Mutating an antibody Fv against an EthD family reductase

Our target is an EthD family reductase from Hyphomicrobiales.

Target sequence: MSIGYFVRYEGQSQEPERFIDYYMNTHGTFMKAYPGIRSAIVHLPVQGWHDPLKINPGSSFMLGEFTFDSVEALNAALASEARIRAREDAGRFPHFEGKVTHQAFKKHILF

Starting Fv, numbered sequentially along each chain: VH: EVQLVESGGGLVQPGGSLRLSCAASGFTSSIIYTHWVRQAPGKGLEWVASIVPIYGTTSYADSVKGRFTISADTSKNTAYLQMNSLRAEDTAVYYCAREEYSSSSGWDIGLLYWGQGTLVTVSS VL: DIQMTQSPSSLSASVGDRVTITCRASQSVNYYLAWYQQKPGKAPKLLIYSADDLQSGVPSRFSGSRSGTDFTLTISSLQPEDFATYYCQQYVGSPFTFGQGTKVEIK

Co-folded model of the target and the binder:
Amino acid sequence: MSIGYFVRYEGQSQEPERFIDYYMNTHGTFMKAYPGIRSAIVHLPVQGWHDPLKINPGSSFMLGEFTFDSVEALNAALASEARIRAREDAGRFPHFEGKVTHQAFKKHILF
Amino acid sequence: EVQLVESGGGLVQPGGSLRLSCAASGFTSSIIYTHWVRQAPGKGLEWVASIVPIYGTTSYADSVKGRFTISADTSKNTAYLQMNSLRAEDTAVYYCAREEYSSSSGWDIGLLYWGQGTLVTVSS
Amino acid sequence: DIQMTQSPSSLSASVGDRVTITCRASQSVNYYLAWYQQKPGKAPKLLIYSADDLQSGVPSRFSGSRSGTDFTLTISSLQPEDFATYYCQQYVGSPFTFGQGTKVEIK
């Protein structure tokens, strides 16, 4: 049973390509140092898809997904020096305006 | 209960030295920043120095760099500020303060815990 | 170094007034911005963290907001116990700079 820790960006950047490049190529190196981290996945919106069910579509600019083996492993990473370094690096992000939220989920793989 | 208690303030002549202590109790982790923040009489808050006690990582305001040294003894849950080459402009109430982490929001909380301060007076 | 420019330096207000205090960072601090209240002879007290999160035990009349590097503390209806000096502080990283403070006085 694994834990997905999600960081969701709801908003816009004046330099969206630069923000994404920085996040993936620079900020990601700080998160790689998190003790117990198993994977880091950045989800970007795609164009041209269609939802025939007309469920309220999301508007996320970017979604980061970071996987840990347990809540204890996640908590240890969040209490680490690596997290402090990642916080400092967040001050160097390119422009972003909007809401950023964090949430942890229990992951169940269906198939 | 979380508590921070400063000690070691007093009157000192310019060029003198003083060592402040910040004794912490009720904390379960020393991975987060401990800070010294000062306030001169009638003035605003000024950040002085910070330490991450378990890693010994330190940083200093330019105004005190080379004169002040922050340290910690994790076995005693105590942070220290060694102040050398004191100047009149170092006269202030010195607070120790400590960050906290919110498990419900996933964000660092900033300086949640503060001591009551210790007065340092530097005068001829 | 990140400079925190706080305004106004002082203001006069009456009980029941809406009070707005602003703080500008010279460069990005992301959401790592806190607001403190300080009464004479007392240590500062944390009100708001992460730009807009209300600390436990703080009255809901206090709120924070962020637009880029501009931050606002709002007191929706000023109470007698709110007459104090307010400080913003960035805590993204060293140096952990404070704004100059805003004294809120009785009109």

Every structure and binding outcome here is computed, not measured.

We begin with heavy-chain Y33F in CDR-H1, heavy-chain S105A in CDR-H3 and light-chain V92I in CDR-L3. Y33 rests on target I84, S105 grazes H102, and V92 brushes R87, E88 and G91. Following these mutations, the complex shows improved predicted binding, and this becomes the incumbent. F33 and A105 keep the old contacts, while I92 settles against target R87, E88 and A90. Its extra carbon may fill space, though we cannot apportion the credit.

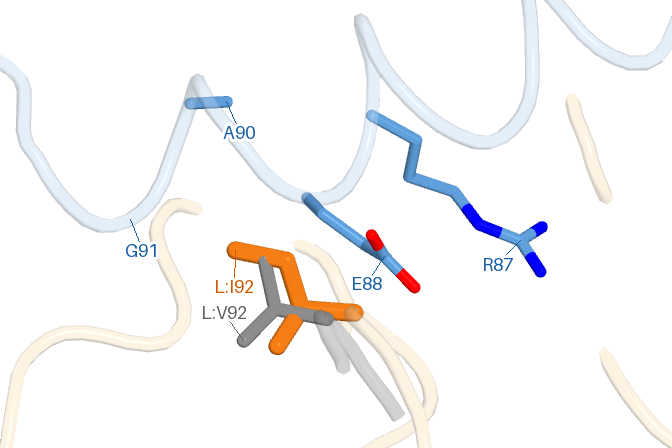
Light-chain V92I near target R87, E88 and A90, with the old side chain gray, the new one orange and target residues blue. These views use one predicted model apiece and draw its polar contacts as dashes; a bond that most other predictions lack is treated as absent in the text.

Next come heavy-chain D108I and light-chain Y32R and I92L. D108, in CDR-H3, forms salt bridges with target R83 and R87; Y32, in CDR-L1, and I92 both lean on R87. This variant should bind far less tightly than the incumbent. No reliable pose emerges. Removing a negative charge and adding a positive one beside arginines is a plausible cause.

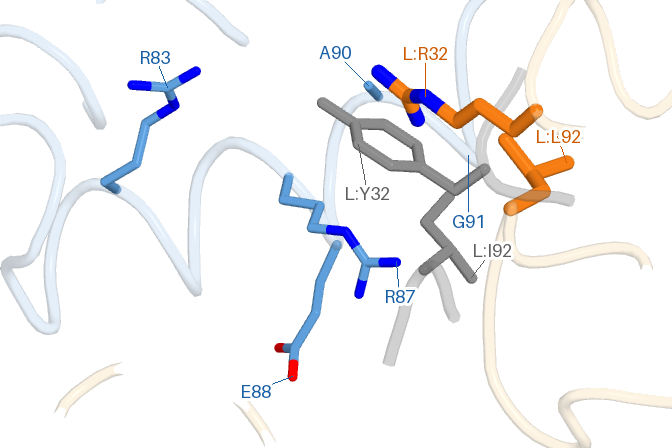
Light-chain I92L and Y32R near target R83, R87 and A90.

Now take heavy-chain I31T and Y101K with light-chain I92T. I31, in CDR-H1, contacts target A79; Y101, in CDR-H3, contacts L78; I92 covers R87, E88 and A90. The predicted affinity flag points sharply down. The Fv cannot be placed confidently, perhaps because all three replacements put polar groups against largely nonpolar surfaces.

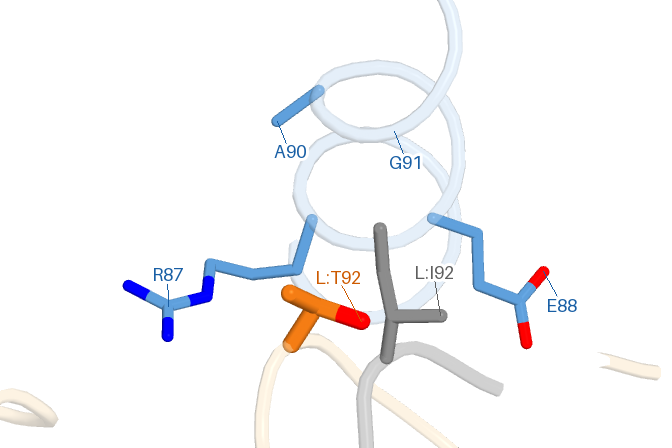
Light-chain I92T near target R87, E88 and A90.

Another candidate pairs heavy-chain F33N with light-chain Y31I in CDR-L1. F33 lies against target I84, and Y31 just reaches V100. In this mutant, modelled binding is greatly diminished. With no dependable pose, we can only suspect the loss of aromatic surface at either site.

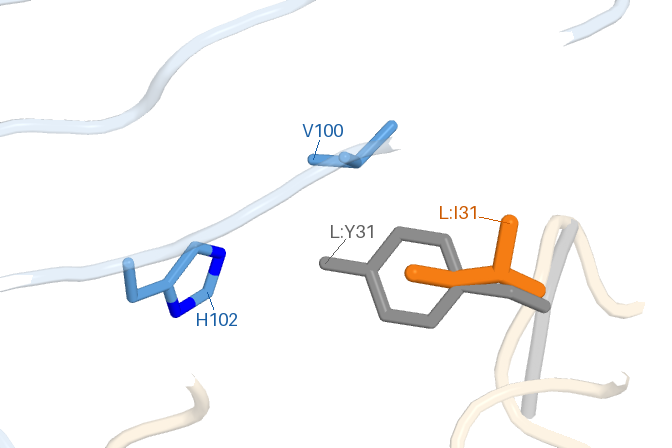
Light-chain Y31I near target V100 and H102.

Consider heavy-chain Y55P, in CDR-H2, with light-chain Y32V. The tyrosines rest on target S80 and R87, respectively. The pair is expected to lower affinity greatly. The pose is uncertain; both rings are gone, and proline may also distort its loop.

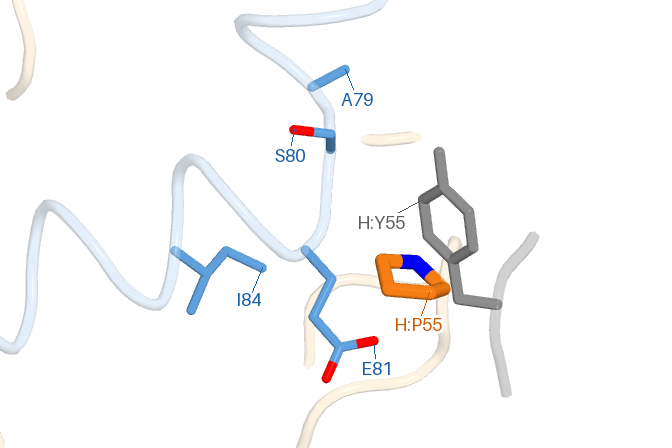
Heavy-chain Y55P near target S80, E81 and I84.

Heavy-chain Y101L comes alone, replacing the ring beside target L78. For this binder, predicted association is on par with the incumbent, which stays. Leucine still contacts L78, suggesting that neither the ring nor its hydroxyl is essential.

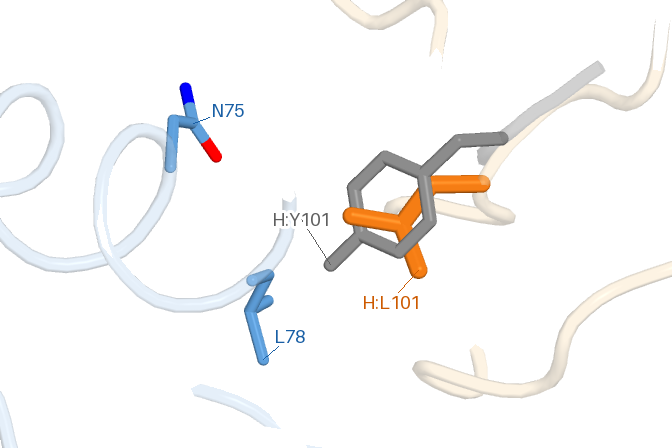
Heavy-chain Y101L near target N75 and L78.

We turn to light-chain Y32I, D52E and D53T. Y32 lies on target R87, and both CDR-L2 aspartates form salt bridges with K99. Following these mutations, the complex shows severely impaired predicted binding. There is no trustworthy pose. Threonine drops a charge, glutamate moves one and isoleucine removes a ring, so any could contribute.

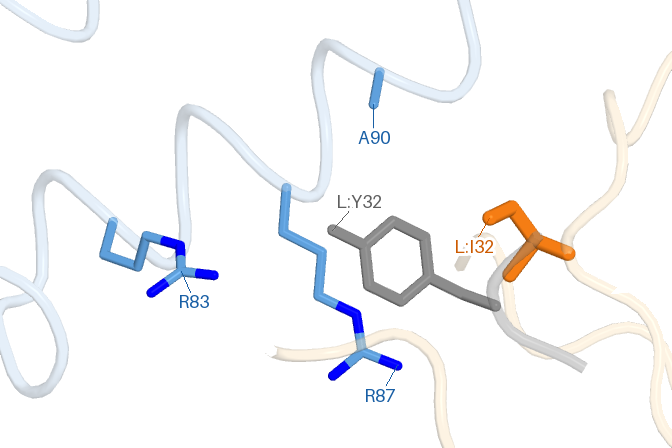
Light-chain Y32I near target R83, R87 and A90.

Light-chain N30D alters a CDR-L1 residue that touches target A90 and hydrogen-bonds to its backbone. The variant should bind less tightly than the incumbent. Aspartate keeps the packing but loses the hydrogen bond, probably leaving a charge poorly compensated in nonpolar surroundings.

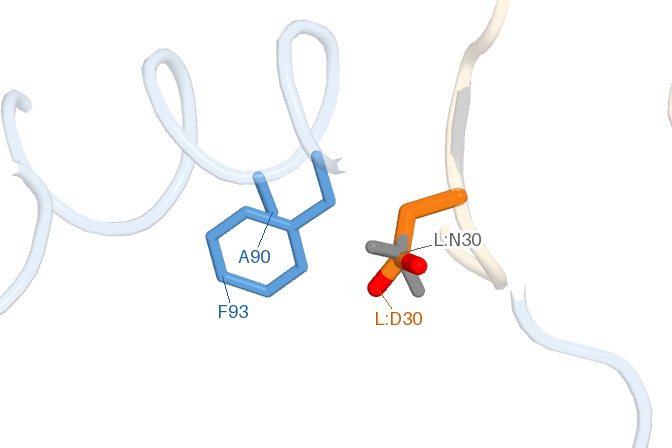
Light-chain N30D near target A90 and F93.

Within CDR-H3, we have heavy-chain E99T and Y101F. E99 forms a salt bridge with target R87, and Y101 meets L78. The computed affinity flag swings far down, and no convincing pose is found. Since position 101 tolerates leucine, suspicion falls on E99T, although it is never tested alone.

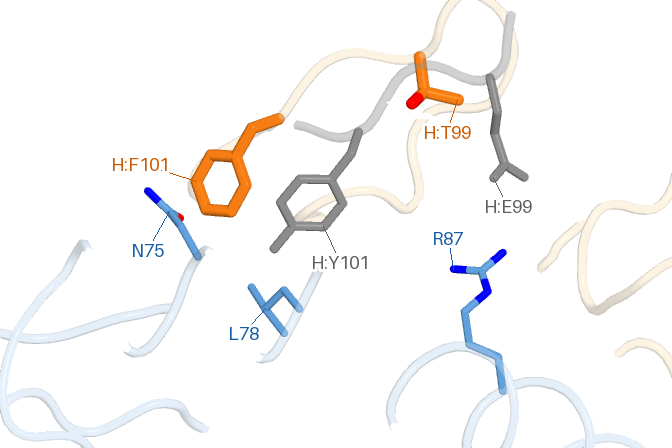
Heavy-chain Y101F and E99T near target L78 and R87.

Now combine heavy-chain W107I, in CDR-H3, with light-chain I92D. W107 spans target V100, T101 and H102, while I92 sits against R87, E88 and A90. For this mutant, predicted binding is heavily diminished. The placement is unreliable. Isoleucine presumably covers less of the strand than tryptophan, and aspartate may repel E88.

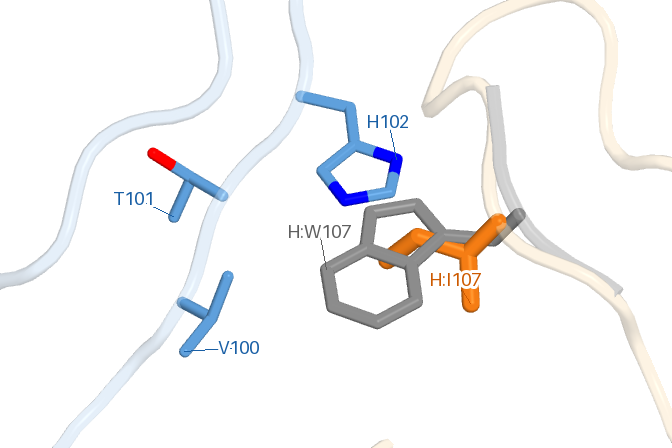
Heavy-chain W107I, laid onto the earlier design's pose, near target V100, T101 and H102.

Then come heavy-chain G106L and light-chain Y91P and I92Y. Through their backbones, G106 in CDR-H3 hydrogen-bonds to target H102, and Y91 in CDR-L3 to R87; I92 also contacts R87. Together the mutations are expected to lower affinity drastically. No firm pose results. Replacing glycine and introducing proline could reshape both loops, and tyrosine may crowd position 92.

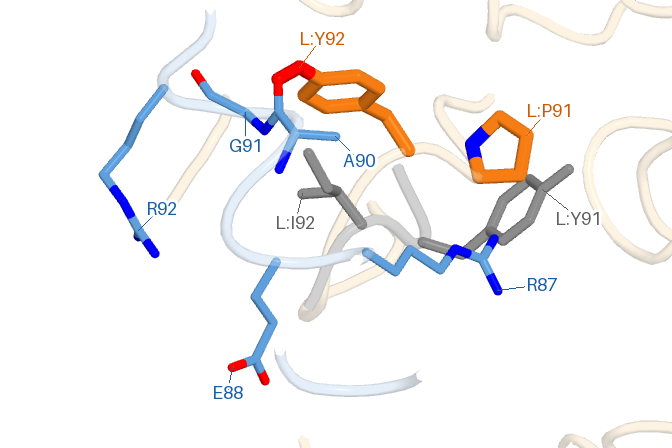
Light-chain I92Y and Y91P near target R87, E88 and A90.

Light-chain N30M returns us to the asparagine that hydrogen-bonds to the backbone of target A90. For the binder carrying it, predicted association is favored over the incumbent, which it replaces. Methionine gives up that bond but contacts both A90 and F93. Aspartate also loses the bond and fares worse, so the difference probably lies in a flexible, nonpolar side chain reaching the phenylalanine.

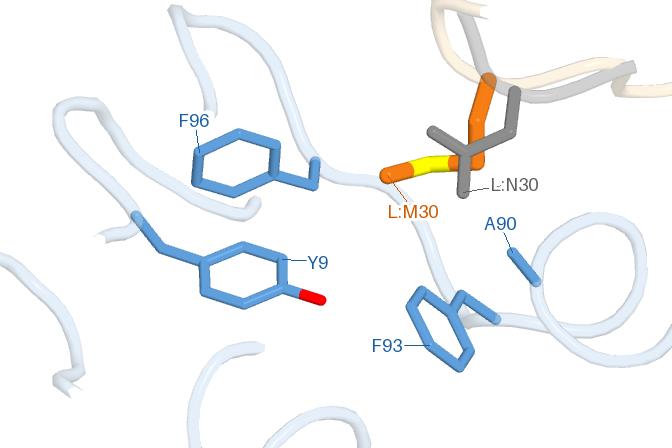
Light-chain N30M near target A90, F93 and F96.

On that background, heavy-chain Y101L joins light-chain S94Y in CDR-L3. Y101 by now has no consistent target contact, and S94 only skims E88. Following these mutations, the complex shows improved predicted binding, and both carry forward. Y94 lies against target I84, while L101 makes no lasting contact. Elsewhere on the heavy chain, F33 gains A79 and Y55 hydrogen-bonds to the A76 backbone, but V52 leaves I84 and E99 loses its bridge to R87. Y101L was neutral earlier, so the new ring is the likelier contributor, though the interface shifts too.

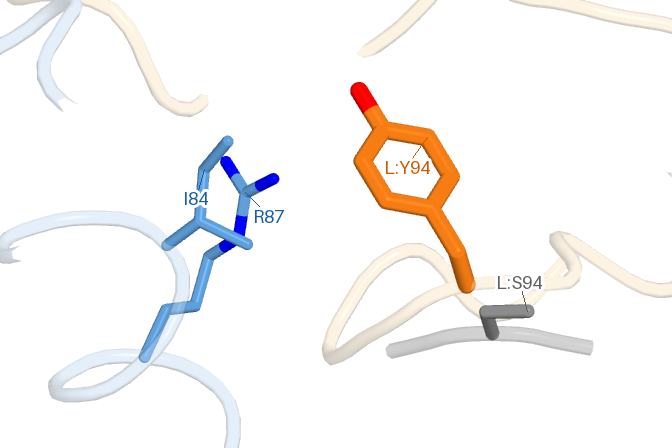
Light-chain S94Y near target I84 and R87.

Next are light-chain Y32R and D52F. Y32 rests on target R87, and D52 pairs with K99. This variant should bind much less tightly than the incumbent. Its pose is unresolved; plausibly, arginine repels R87 while phenylalanine deprives K99 of a partner.

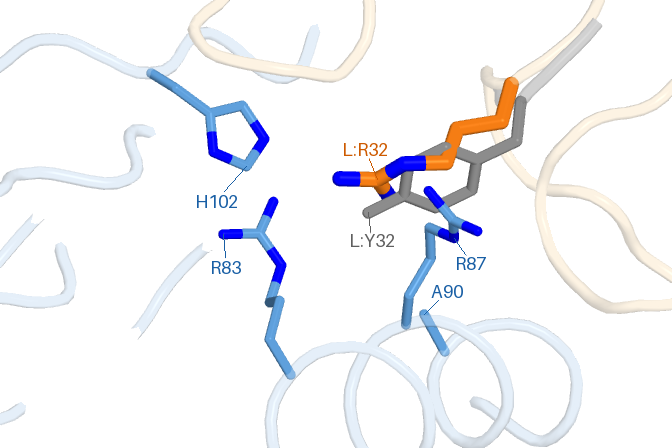
Light-chain Y32R near target R83 and R87.

Heavy-chain D108P arrives with light-chain Y32R and Y91F. D108 bridges target R83 and R87, Y32 lies on R87, and the Y91 backbone hydrogen-bonds to it. The predicted affinity flag drops steeply, again without a credible pose. Phenylalanine could retain a backbone bond, so the charge changes and the rigid proline seem likelier causes.

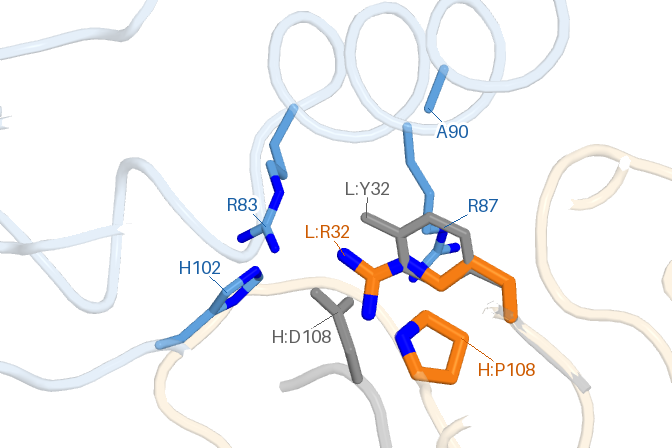
Light-chain Y32R and heavy-chain D108P, laid onto the earlier design's pose, near target R83 and R87.

The best design overall carries heavy-chain Y33F, Y101L and S105A with light-chain N30M, V92I and S94Y. It is predicted to bind far better than the start, with a confidently modelled interface.

Final sequence: VH: EVQLVESGGGLVQPGGSLRLSCAASGFTSSIIFTHWVRQAPGKGLEWVASIVPIYGTTSYADSVKGRFTISADTSKNTAYLQMNSLRAEDTAVYYCAREELSSSAGWDIGLLYWGQGTLVTVSS VL: DIQMTQSPSSLSASVGDRVTITCRASQSVMYYLAWYQQKPGKAPKLLIYSADDLQSGVPSRFSGSRSGTDFTLTISSLQPEDFATYYCQQYIGYPFTFGQGTKVEIK

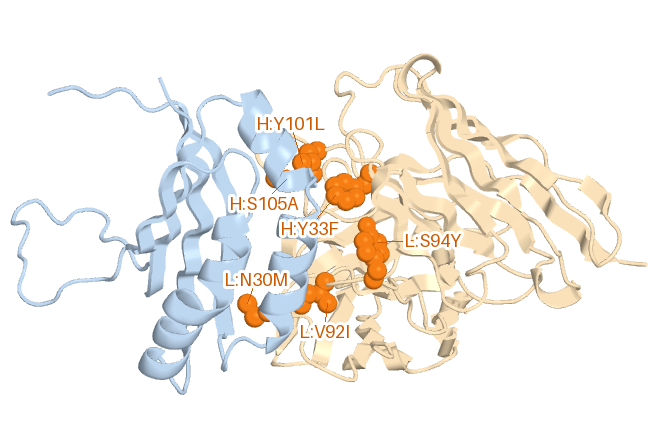
The final complex, with the target pale blue, the binder pale orange and side chains that differ from the start as orange spheres.

So what does this target want? The predictions favor acidic partners for its basic residues: heavy-chain D108 for R83 and R87, and light-chain D52 and D53 for K99. Around R87 they favor light-chain Y32 and I92 for packing, with backbone hydrogen bonds from light-chain 91 and 92.

They also favor nonpolar coverage: light-chain M30 on A90 and F93, heavy-chain F33 and light-chain Y94 on I84, heavy-chain Y55 on A76, A79 and S80, and light-chain Y31 on V100. Heavy-chain W107 stays in contact, now with L78, while heavy-chain 101 accepts tyrosine or leucine.

The predictions disfavor aspartate at light-chain 30. They also argue against replacing light-chain Y32, removing those acidic partners, or putting proline in contact loops, although these warnings rest on mutations tested only in combination.